A minibinder against a bacterial DUF1330 protein

The target is a DUF1330 domain-containing protein from bacteria: MKVKNALYPEAEYLRGMMADESGRPVAMVNLLRFRKKPRFEGGEIPPECEGLSGQEVYMQLYGAPMRQIVEREGGRFLFHGEVEGLAIGTAGKLWDAVAIVQYPSAADFARIVSLPEVLEITRYRAAGLSGQLLIQTDAVVSP

The starting design is a minibinder of 83 residues: DEPYFLAVSKDGKDYIIIFDAKGKLLLLIVDGKYKPPKDVKVLSAKIERLSDDKARVKAKLRYKDGDKTVERTFDVEAKILER

Folding the sequences together gives this model.
Amino acid sequence: MKVKNALYPEAEYLRGMMADESGRPVAMVNLLRFRKKPRFEGGEIPPECEGLSGQEVYMQLYGAPMRQIVEREGGRFLFHGEVEGLAIGTAGKLWDAVAIVQYPSAADFARIVSLPEVLEITRYRAAGLSGQLLIQTDAVVSP
Amino acid sequence: DEPYFLAVSKDGKDYIIIFDAKGKLLLLIVDGKYKPPKDVKVLSAKIERLSDDKARVKAKLRYKDGDKTVERTFDVEAKILER
């Protein structure tokens, strides 16, 4: 199985999410790879990011405000954990962290990630994240 | 008074585009590569509502694709997103 991390969705997949009329909640599984050092367009590090690692830029300047926006819009952060190893199977390079976020629907996911507030902070996401997989799953499983 | 318009298109390349109601570009991704809106020139933009949740966006954009400056014309259906 080939793995290709990316920063942005495939357009046709996003079109399908936009078109969802089911209203069925989705849990989005983020498999995250951070840059060691943040990378910004033009190479210039903003003052608020000086001395921060890629992970710190991602978590502090994108993740924290994004959590507030998502929760305001009806979503819920279900899980966050740092990857410590692979207990079963074989793979190449693992991801650094996992985050699982529930959205009210696939259409709501597309709407929320497209909000102007989110677009304002997207540069910090791109600066701190070398890539990810984003896996759509059906519903939250209760314990 | 703050609708914005999300369009996805495949016309040789994959495009993800967001405009606000005044025709300002908020997002451009071309084949998975982000084009900062400040580096993109909107030569024209016309948005026509088609229904409660759909609009037609006709726009011409100028942006850098590698070393080359390109101009692309879009005539696409967009989803109207409201807060």
């Amino acid at each position: 199985m080939k793995v290709k991390n990316a920063l942005y969705p495939e357009a046709e997949y996003l079109r399908g999410m936009m078109a969802d009329e089911s209203g069925r909640p989705v849990a989005m599984v983020n498999l995250l790879r951070f840059r060691k050092k943040p990378r910004f367009e033009g190479g210039e590090i903003p003052p608020e990011c000086e001395g921060l690692s890629g992970q710190e830029v991602y978590m502090q300047l994108y993740g924290a405000p994004m959590r507030q926006i998502v929760e305001r819009e009806g979503g819920r952060f279900l899980f966050h954990g740092e990857v410590e190893g692979l207990a079963i199977g074989t793979a190449g390079k693992l991801w650094d962290a996992v985050a699982i976020v529930q959205y009210p629907s696939a259409a709501d996911f597309a709407r929320i990630v497209s909000l102007p507030e989110v677009l304002e902070i997207t540069r910090y996401r791109a600066a701190g994240l070398s890539g990810q997989l984003l896996i759509q799953t059906d519903a939250v499983v209760s314990p | 008074d703050e609708p914005y318009f999300l369009a996805v298109s495949k016309d040789g390349k994959d495009y993800i585009i967001i405009f606000d109601a005044k025709g300002k570009l908020l997002l451009l991704i071309v084949d998975g590569k982000y084009k900062p809106p400040k580096d993109v020139k909107v030569l024209s933009a016309k948005i026509e509502r088609l229904s409660d949740d759909k609009a037609r966006v006709k726009a011409k954009l100028r942006y850098k694709d590698g070393d080359k400056t390109v101009e692309r014309t879009f005539d696409v259906e967009a989803k109207i997103l409201e807060r």

The site draws mainly on two stretches of the target, one from Tyr8 to Met18 and the other around Arg111 to Leu119, each partly helix and partly loop. The binder meets them with its strands. On the first strand, Tyr4 lies against target Pro116, Leu6 against target Met18, and Val8 against target Leu14, Arg15 and Met18. On the second, Ile16 meets target Pro9, Ala11 and Leu14, while Ile18 meets target Ser114 and Leu119. Binder Leu26 and Leu27 also reach target Leu119, and binder Ile29 and Tyr34 cover target Tyr8. The sixth strand and several loops complete the interface.

All structures and outcomes here are computed predictions, and none is confirmed by experiment. Each trial alters the best design so far, called the parent.

The first trial puts tryptophan in place of binder Asp14, and the modelled complex seems far more loosely bound. The aspartate sits in a loop, touching target Ala11 and close to the like charge of target Glu10. Tryptophan removes that charge, but the binder can no longer be placed reliably. Its large ring may cost more than any relief of repulsion is worth.

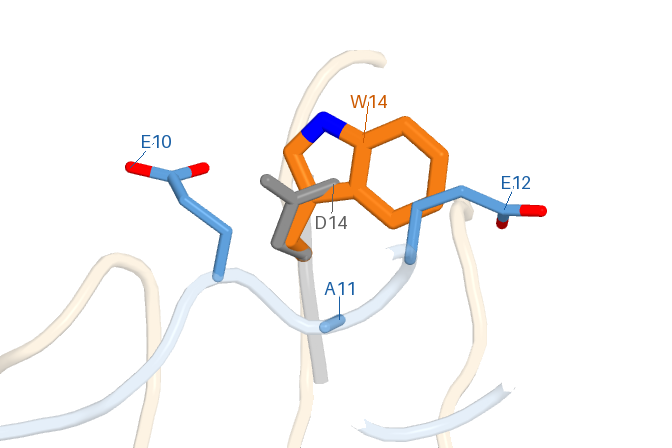
Tryptophan (orange) in place of binder Asp14 (gray) is laid onto the parent's pose, with target Glu10, Ala11 and Glu12 in blue. Only one of the repeated predictions is pictured each time, with dashes for its possible hydrogen bonds; the description keeps to bonds found in a majority of the models.

If isoleucine goes in place of binder Val8, the parent is predicted to remain the better binder. The valine nestles among target Leu14, Arg15 and Met18, and its backbone forms a hydrogen bond to that arginine. Isoleucine is only one carbon larger, yet the variant's position is uncertain, which suggests little spare room against this helix.

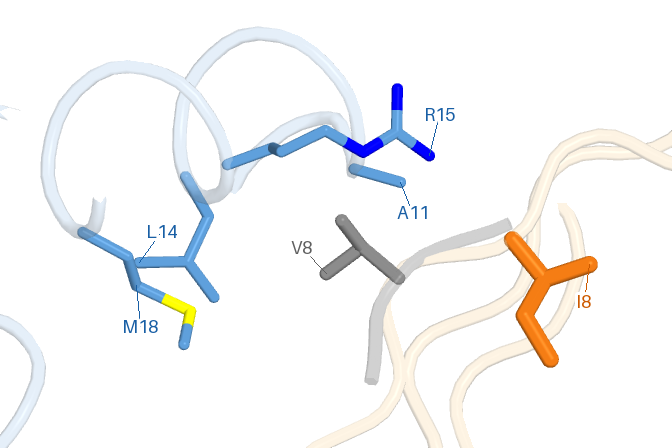
Isoleucine in place of binder Val8 is shown with target Ala11, Leu14, Arg15 and Met18.

Carrying valine in place of Ile18 and histidine in place of Pro36, the binder is predicted to be stronger than the parent. The shorter side chain at 18 keeps target Leu119 and gives up target Ser114, while the loop histidine only grazes target Glu41, where the proline rests in the parent. Elsewhere, binder Leu6 reaches target Ser114, binder Tyr4 gains a hydrogen bond to the backbone of target Arg111, and the backbone of binder Ser9 gains one to target Arg15. Binder Leu26 loses target Leu119. A smaller residue may let the first strand settle more closely, though neither change is tested alone. Both are carried forward.

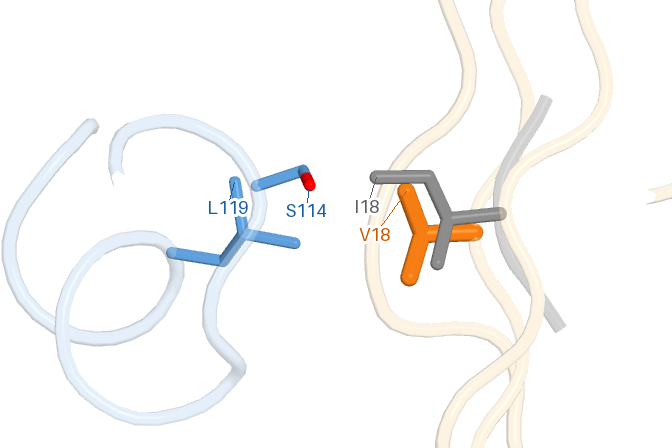
Valine in place of binder Ile18 is shown with target Ser114 and Leu119.

Two changes are made to the binder: isoleucine in place of Val8 and isoleucine in place of Leu81. The predicted outcome for binding is a steep decline. In the parent, Val8 touches target Ala11, Leu14, Arg15 and Met18, and Leu81, on the sixth strand, lies along target Arg111. No dependable arrangement emerges for the variant. The change at 8 is already unfavorable alone, so the share owed to 81 is unknown.

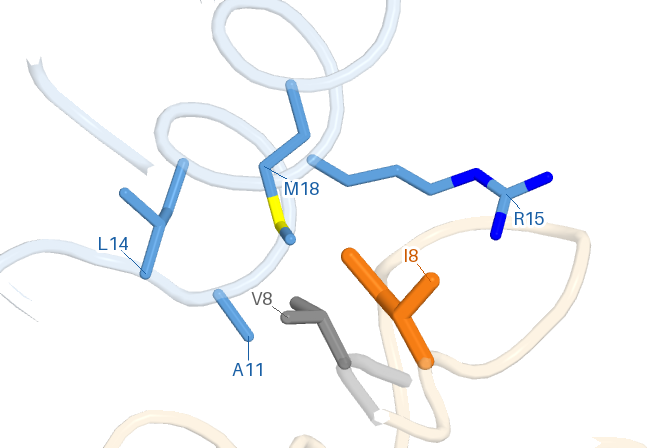
Isoleucine in place of binder Val8 appears among target Ala11, Leu14, Arg15 and Met18.

With phenylalanine in place of binder Tyr4 and threonine in place of binder Leu81, the computed complex seems much more loosely bound. The tyrosine rests against target Ser114, Leu115 and Pro116 and hydrogen bonds to the backbone of target Arg111. Phenylalanine lacks the hydroxyl for that bond, and threonine offers the same arginine less nonpolar surface than leucine does. Either loss could explain why the docking becomes uncertain.

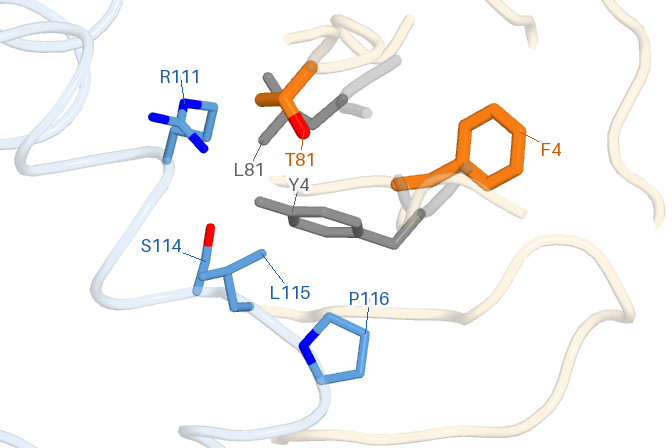
Phenylalanine in place of binder Tyr4 and threonine in place of binder Leu81 are laid onto the parent's pose beside target Arg111, Ser114, Leu115 and Pro116.

If the binder takes glutamate in place of Tyr4 and alanine in place of Ser9, the parent is expected to be the better binder by far. The variant has no clear placement. Glutamate brings a charge where a ring covers target Leu115 and Pro116. That seems the likelier cause, since the serine bonds to target Arg15 through its backbone, which alanine also has, but the trial does not separate the two.

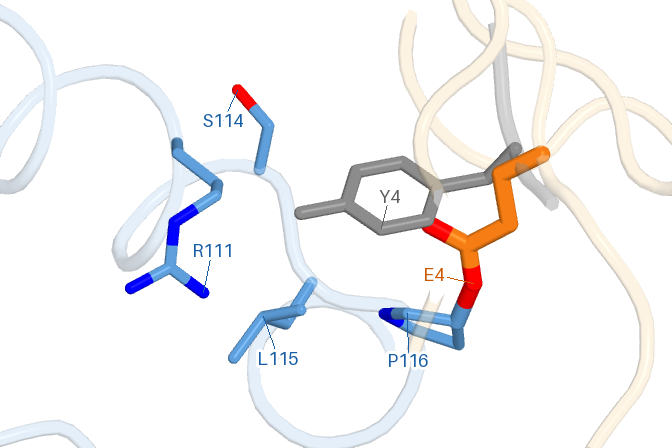
Glutamate in place of binder Tyr4 is shown with target Arg111, Ser114, Leu115 and Pro116.

Carrying glutamate in place of Asp14 and methionine in place of Arg83, the binder is predicted to be much weaker than the parent. Glutamate retains the negative charge of the loop near target Glu10 and only brushes target Ala11. The terminal arginine, although close to the like charge of target Arg72, touches target Leu115 and forms a salt bridge with target Glu117. Methionine trades all this for contact with target Pro116. The lost bridge, the longer acid or both may be responsible.

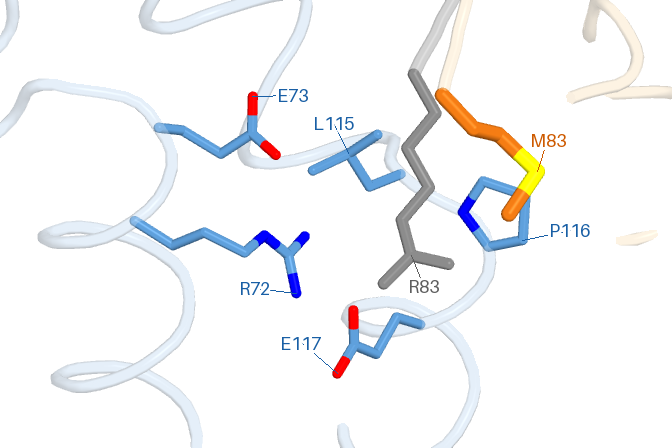
Methionine in place of binder Arg83 is shown with target Arg72, Glu73, Leu115, Pro116 and Glu117.

A single change puts valine in place of binder Tyr34, and the computed outcome is a large decline in binding. The tyrosine extends from a loop to lie against target Tyr8. Valine is probably too short to reproduce this meeting of aromatic side chains, and the prediction settles on no trustworthy complex.

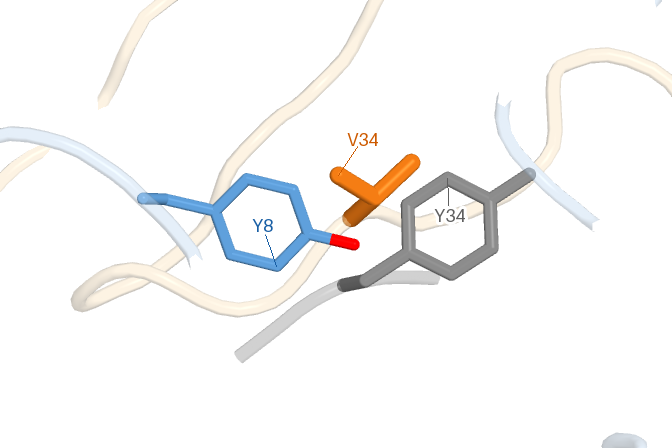
Valine in place of binder Tyr34 is shown beside target Tyr8.

With glutamate in place of binder Asp14 and proline in place of binder Ile29, the predicted complex seems far looser. Its geometry is also in doubt. The isoleucine touches target Tyr8 from the third strand, and proline, with its constrained backbone and missing amide hydrogen, often disrupts strands. Glutamate again leaves the loop's charge in place and may contribute.

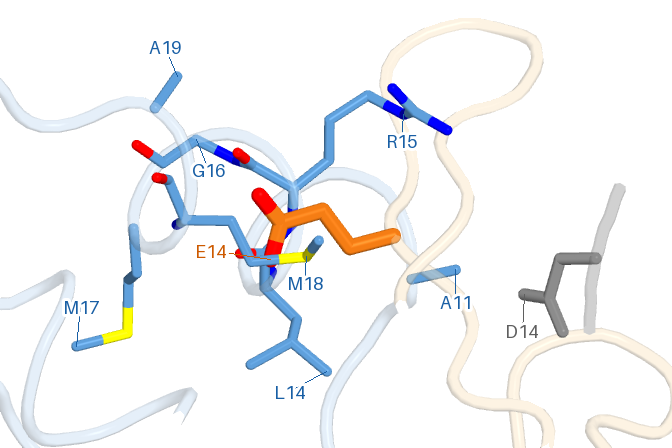
Glutamate in place of binder Asp14 is laid onto the parent's pose, with target residues including Ala11, Leu14, Arg15 and Met18.

If the binder takes threonine in place of Ile29 and alanine in place of Leu81, the parent is predicted to stay far ahead. Threonine suits a strand but presents a hydroxyl where isoleucine offers hydrocarbon to target Tyr8, and alanine removes most of the side chain that meets target Arg111. Thinning two nonpolar contacts plausibly explains why the variant finds no definite seat.

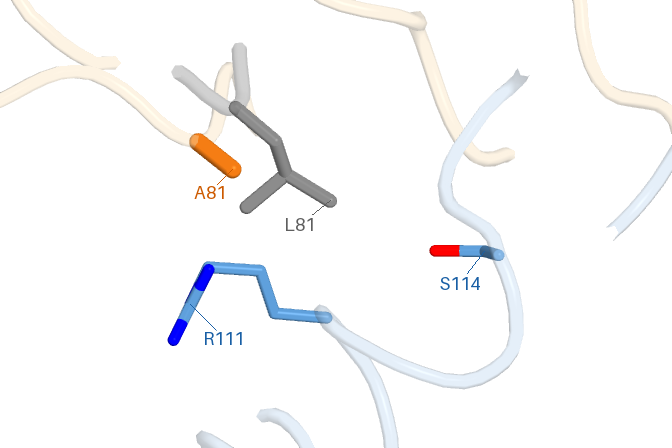
Alanine in place of binder Leu81 is laid onto the parent's pose near target Arg111 and Ser114.

Carrying methionine in place of Ile16 and asparagine in place of Asp39, the binder is expected to be far weaker than the parent. The branched isoleucine fits against target Pro9, Ala11 and Leu14, and flexible methionine may fill that space less well. Asparagine removes a loop charge near target Glu41, which looks helpful in principle, but any benefit is hidden in a variant that cannot be positioned with confidence.

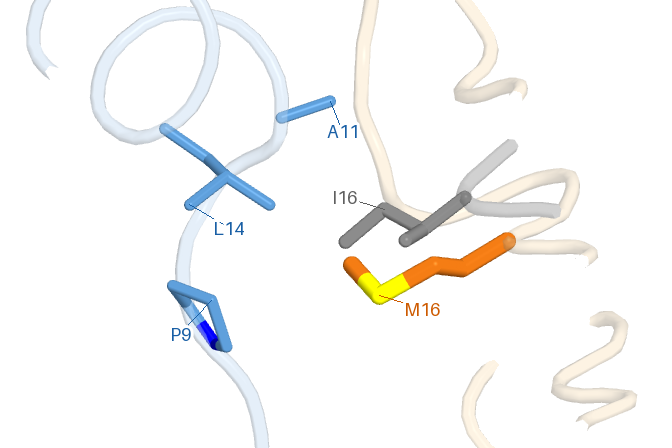
Methionine in place of binder Ile16 is shown with target Pro9, Ala11 and Leu14.

The binder next receives threonine in place of Leu6 and glutamate in place of Tyr15. The modelled outcome is a sharp decline in binding. The leucine spans target Met18 and Ser114, linking the two halves of the site, and threonine is shorter and more polar. The tyrosine scarcely reaches target Ala11, though it may support the binder's own fold from the second strand. Without a reliable model of the variant complex, both explanations stay open.

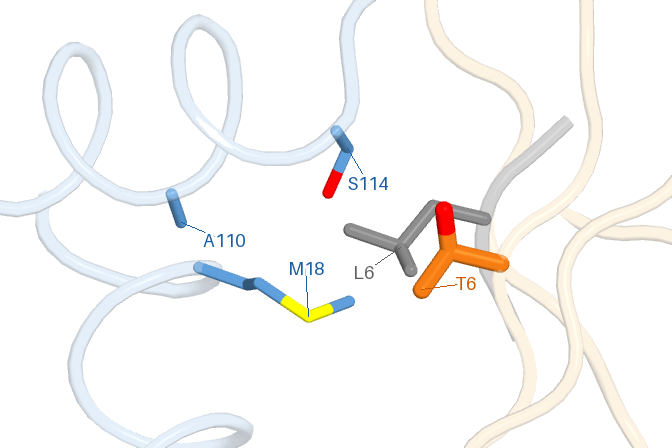
Threonine in place of binder Leu6 is shown with target Met18, Ala110 and Ser114.

With tryptophan in place of both Tyr4 and Lys10 of the binder, the modelled complex seems much more loosely bound. At 4, the larger ring cannot copy the geometry of the tyrosine's bond to the backbone of target Arg111. At 10, a rigid ring replaces a flexible loop side chain lying along target Arg15. The binding mode becomes unclear, perhaps through crowding at either position.

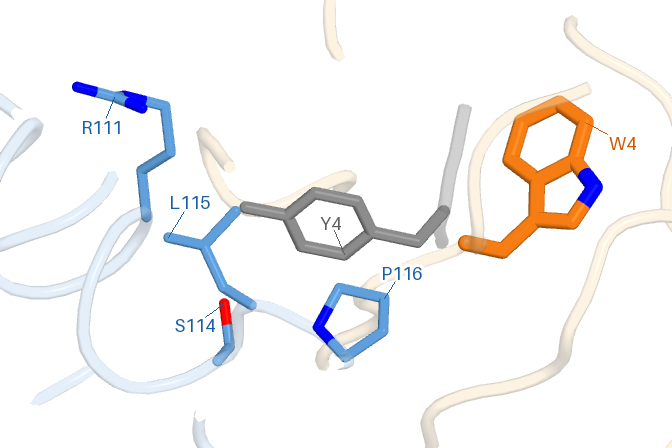
Tryptophan in place of binder Tyr4 is laid onto the parent's pose beside target Arg111, Ser114, Leu115 and Pro116.

If asparagine goes in place of binder Asp14, the parent is predicted to be outperformed. The aspartate faces the like charge of target Glu10, whereas asparagine hydrogen bonds to that glutamate and to the backbone of target Ala11. Binder Leu6 also gains contact with target Ala110. The amide is nearly the same size as the acid but is neutral and can donate hydrogen bonds, so it probably turns repulsion into attraction without needing more room. The change is carried forward.

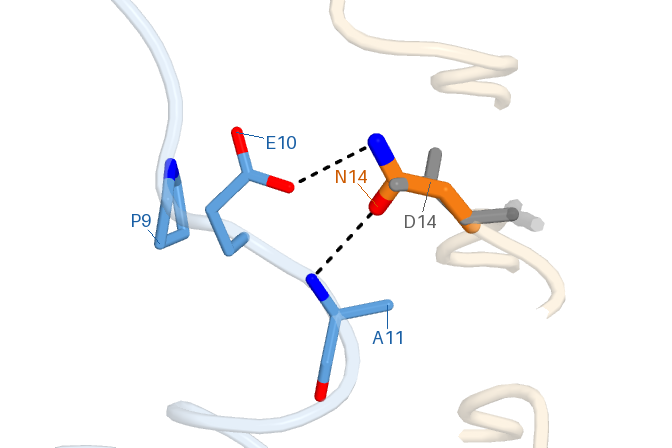
Asparagine in place of binder Asp14 is shown with target Pro9, Glu10 and Ala11.

Carrying phenylalanine in place of Leu6 and isoleucine in place of Val8, the binder is computed to be much weaker than the parent. These strand neighbors share target Met18, with the leucine also meeting target Ala110 and Ser114. Enlarging both probably overfills a close fit, and no convincing placement remains. Because isoleucine at 8 is unfavorable alone, the phenylalanine cannot be judged separately.

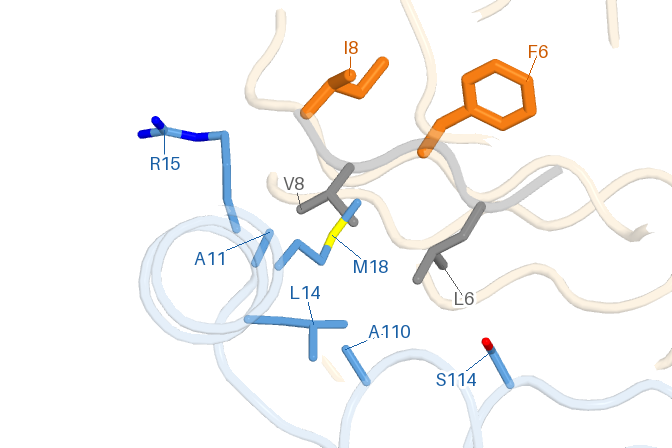
Phenylalanine in place of binder Leu6 and isoleucine in place of binder Val8 are laid onto the parent's pose among target Ala11, Leu14, Arg15, Met18, Ala110 and Ser114.

Two changes are made to the binder: proline in place of Ser9 and lysine in place of Arg83. The predicted outcome for binding is an improvement. Proline keeps the backbone hydrogen bond to target Arg15. Lysine rests on target Pro116, just as the arginine does in this parent, which already lacks the earlier salt bridge. Binder Val8 loses target Leu14, and binder Ile16 loses target Pro9, so the contacts do not explain the gain. Proline may stiffen its loop in a useful shape, but that is conjecture. Both changes are carried forward.

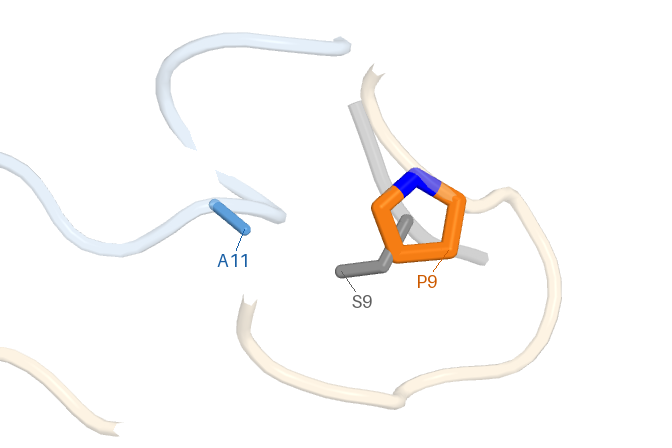
Proline in place of binder Ser9 is shown with target Ala11.

With histidine in place of binder Leu6 and glutamine in place of binder Leu81, the computed complex seems far more loosely bound. Both new side chains hydrogen bond to target Ser114, and histidine still touches target Met18. However, position 6 loses target Ala110 and position 81 loses target Arg111. The bonds from binder Tyr4 and Lys79 to the backbones of target Arg111 and Met18, respectively, also disappear. Polar groups must shed water to enter an interface, and the new bonds apparently cannot repay both that cost and the lost contacts.

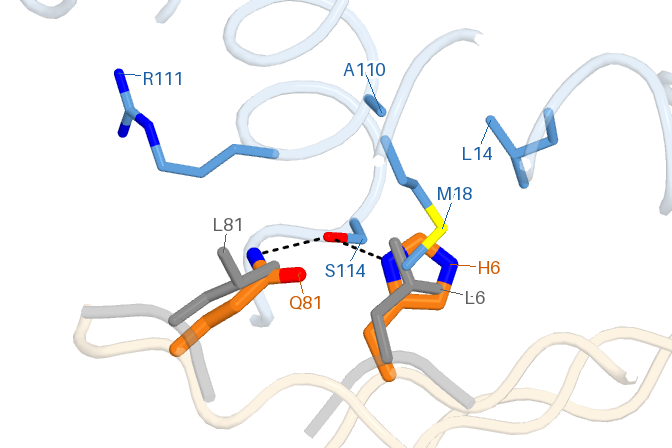
Histidine in place of binder Leu6 and glutamine in place of binder Leu81 are shown with target Leu14, Met18, Ala110, Arg111 and Ser114.

If the binder takes tyrosine in place of Leu6 and serine in place of Pro9, the parent is expected to remain much the better binder. Serine undoes one of a pair of accepted changes, while tyrosine brings a long ring to the space between target Met18, Ala110 and Ser114. The variant's orientation is unresolved. A poor fit at 6 is plausible, and the reversion may add to it.

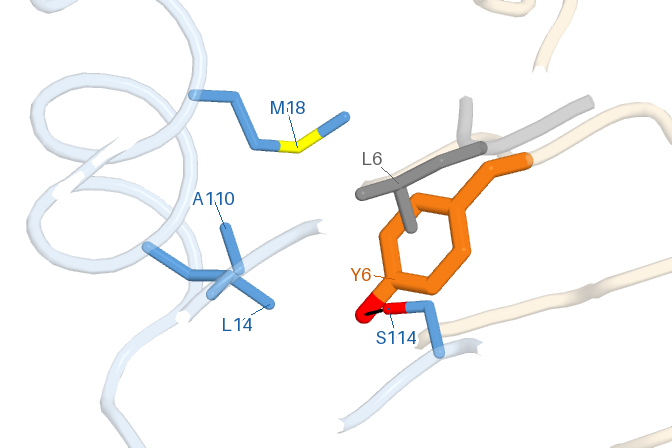
Tyrosine in place of binder Leu6 is shown with target Leu14, Met18, Ala110 and Ser114.

Carrying tyrosine in place of Asn14, the binder is predicted to be far weaker than the parent. The change removes the amide that bonds to target Glu10 and the backbone of target Ala11, and the complex is no longer well defined. As with tryptophan, an aromatic ring seems ill suited to this loop position.

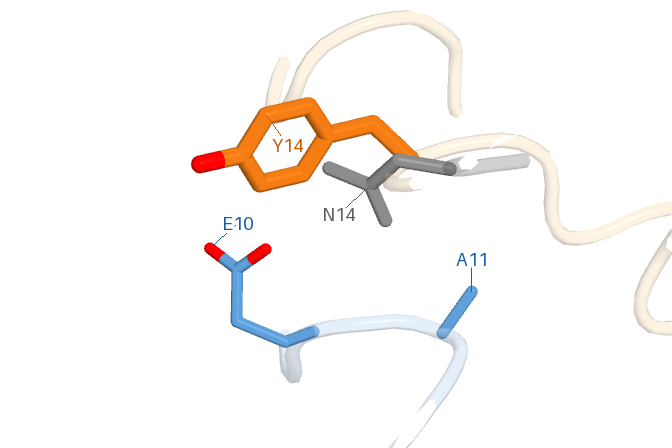
Tyrosine in place of binder Asn14 is laid onto the parent's pose beside target Glu10 and Ala11.

The best design overall carries Pro9, Asn14, Val18, His36 and Lys83. Its interface is modelled with confidence, and it is predicted to bind far better than the starting design.

Its sequence is: DEPYFLAVPKDGKNYIIVFDAKGKLLLLIVDGKYKHPKDVKVLSAKIERLSDDKARVKAKLRYKDGDKTVERTFDVEAKILEK

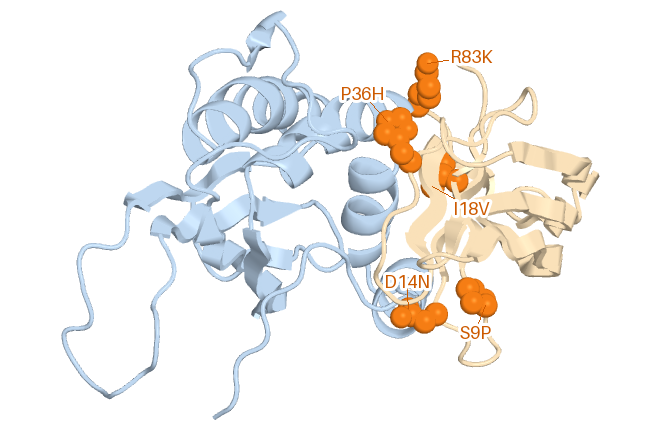
The whole final complex is shown with the target in pale blue, the binder in pale orange, and the side chains that differ from the start as orange spheres.

The predictions favor a binder whose strands present closely sized aliphatic side chains: Leu6 between target Met18, Ala110 and Ser114, Val8 and Ile16 against the helix bearing target Ala11, Val18 and Leu27 at target Leu119, and Leu81 along target Arg111. They favor tyrosine at binder position 4, where it both covers target Pro116 and bonds to the target backbone, and binder Ile29 and Tyr34 around target Tyr8. At binder position 14 they favor a small, neutral hydrogen bond donor facing target Glu10.

The evidence is most direct for binder positions 8, 14 and 34, which are changed alone; the other preferences, including Pro9, Val18, His36 and Lys83, rest on paired changes or on contacts. The predictions weigh against extra bulk on the first strand, an acid or aromatic ring at 14, loss of the ring at 34, and polar replacements for the nonpolar contacts, even when those replacements make new hydrogen bonds.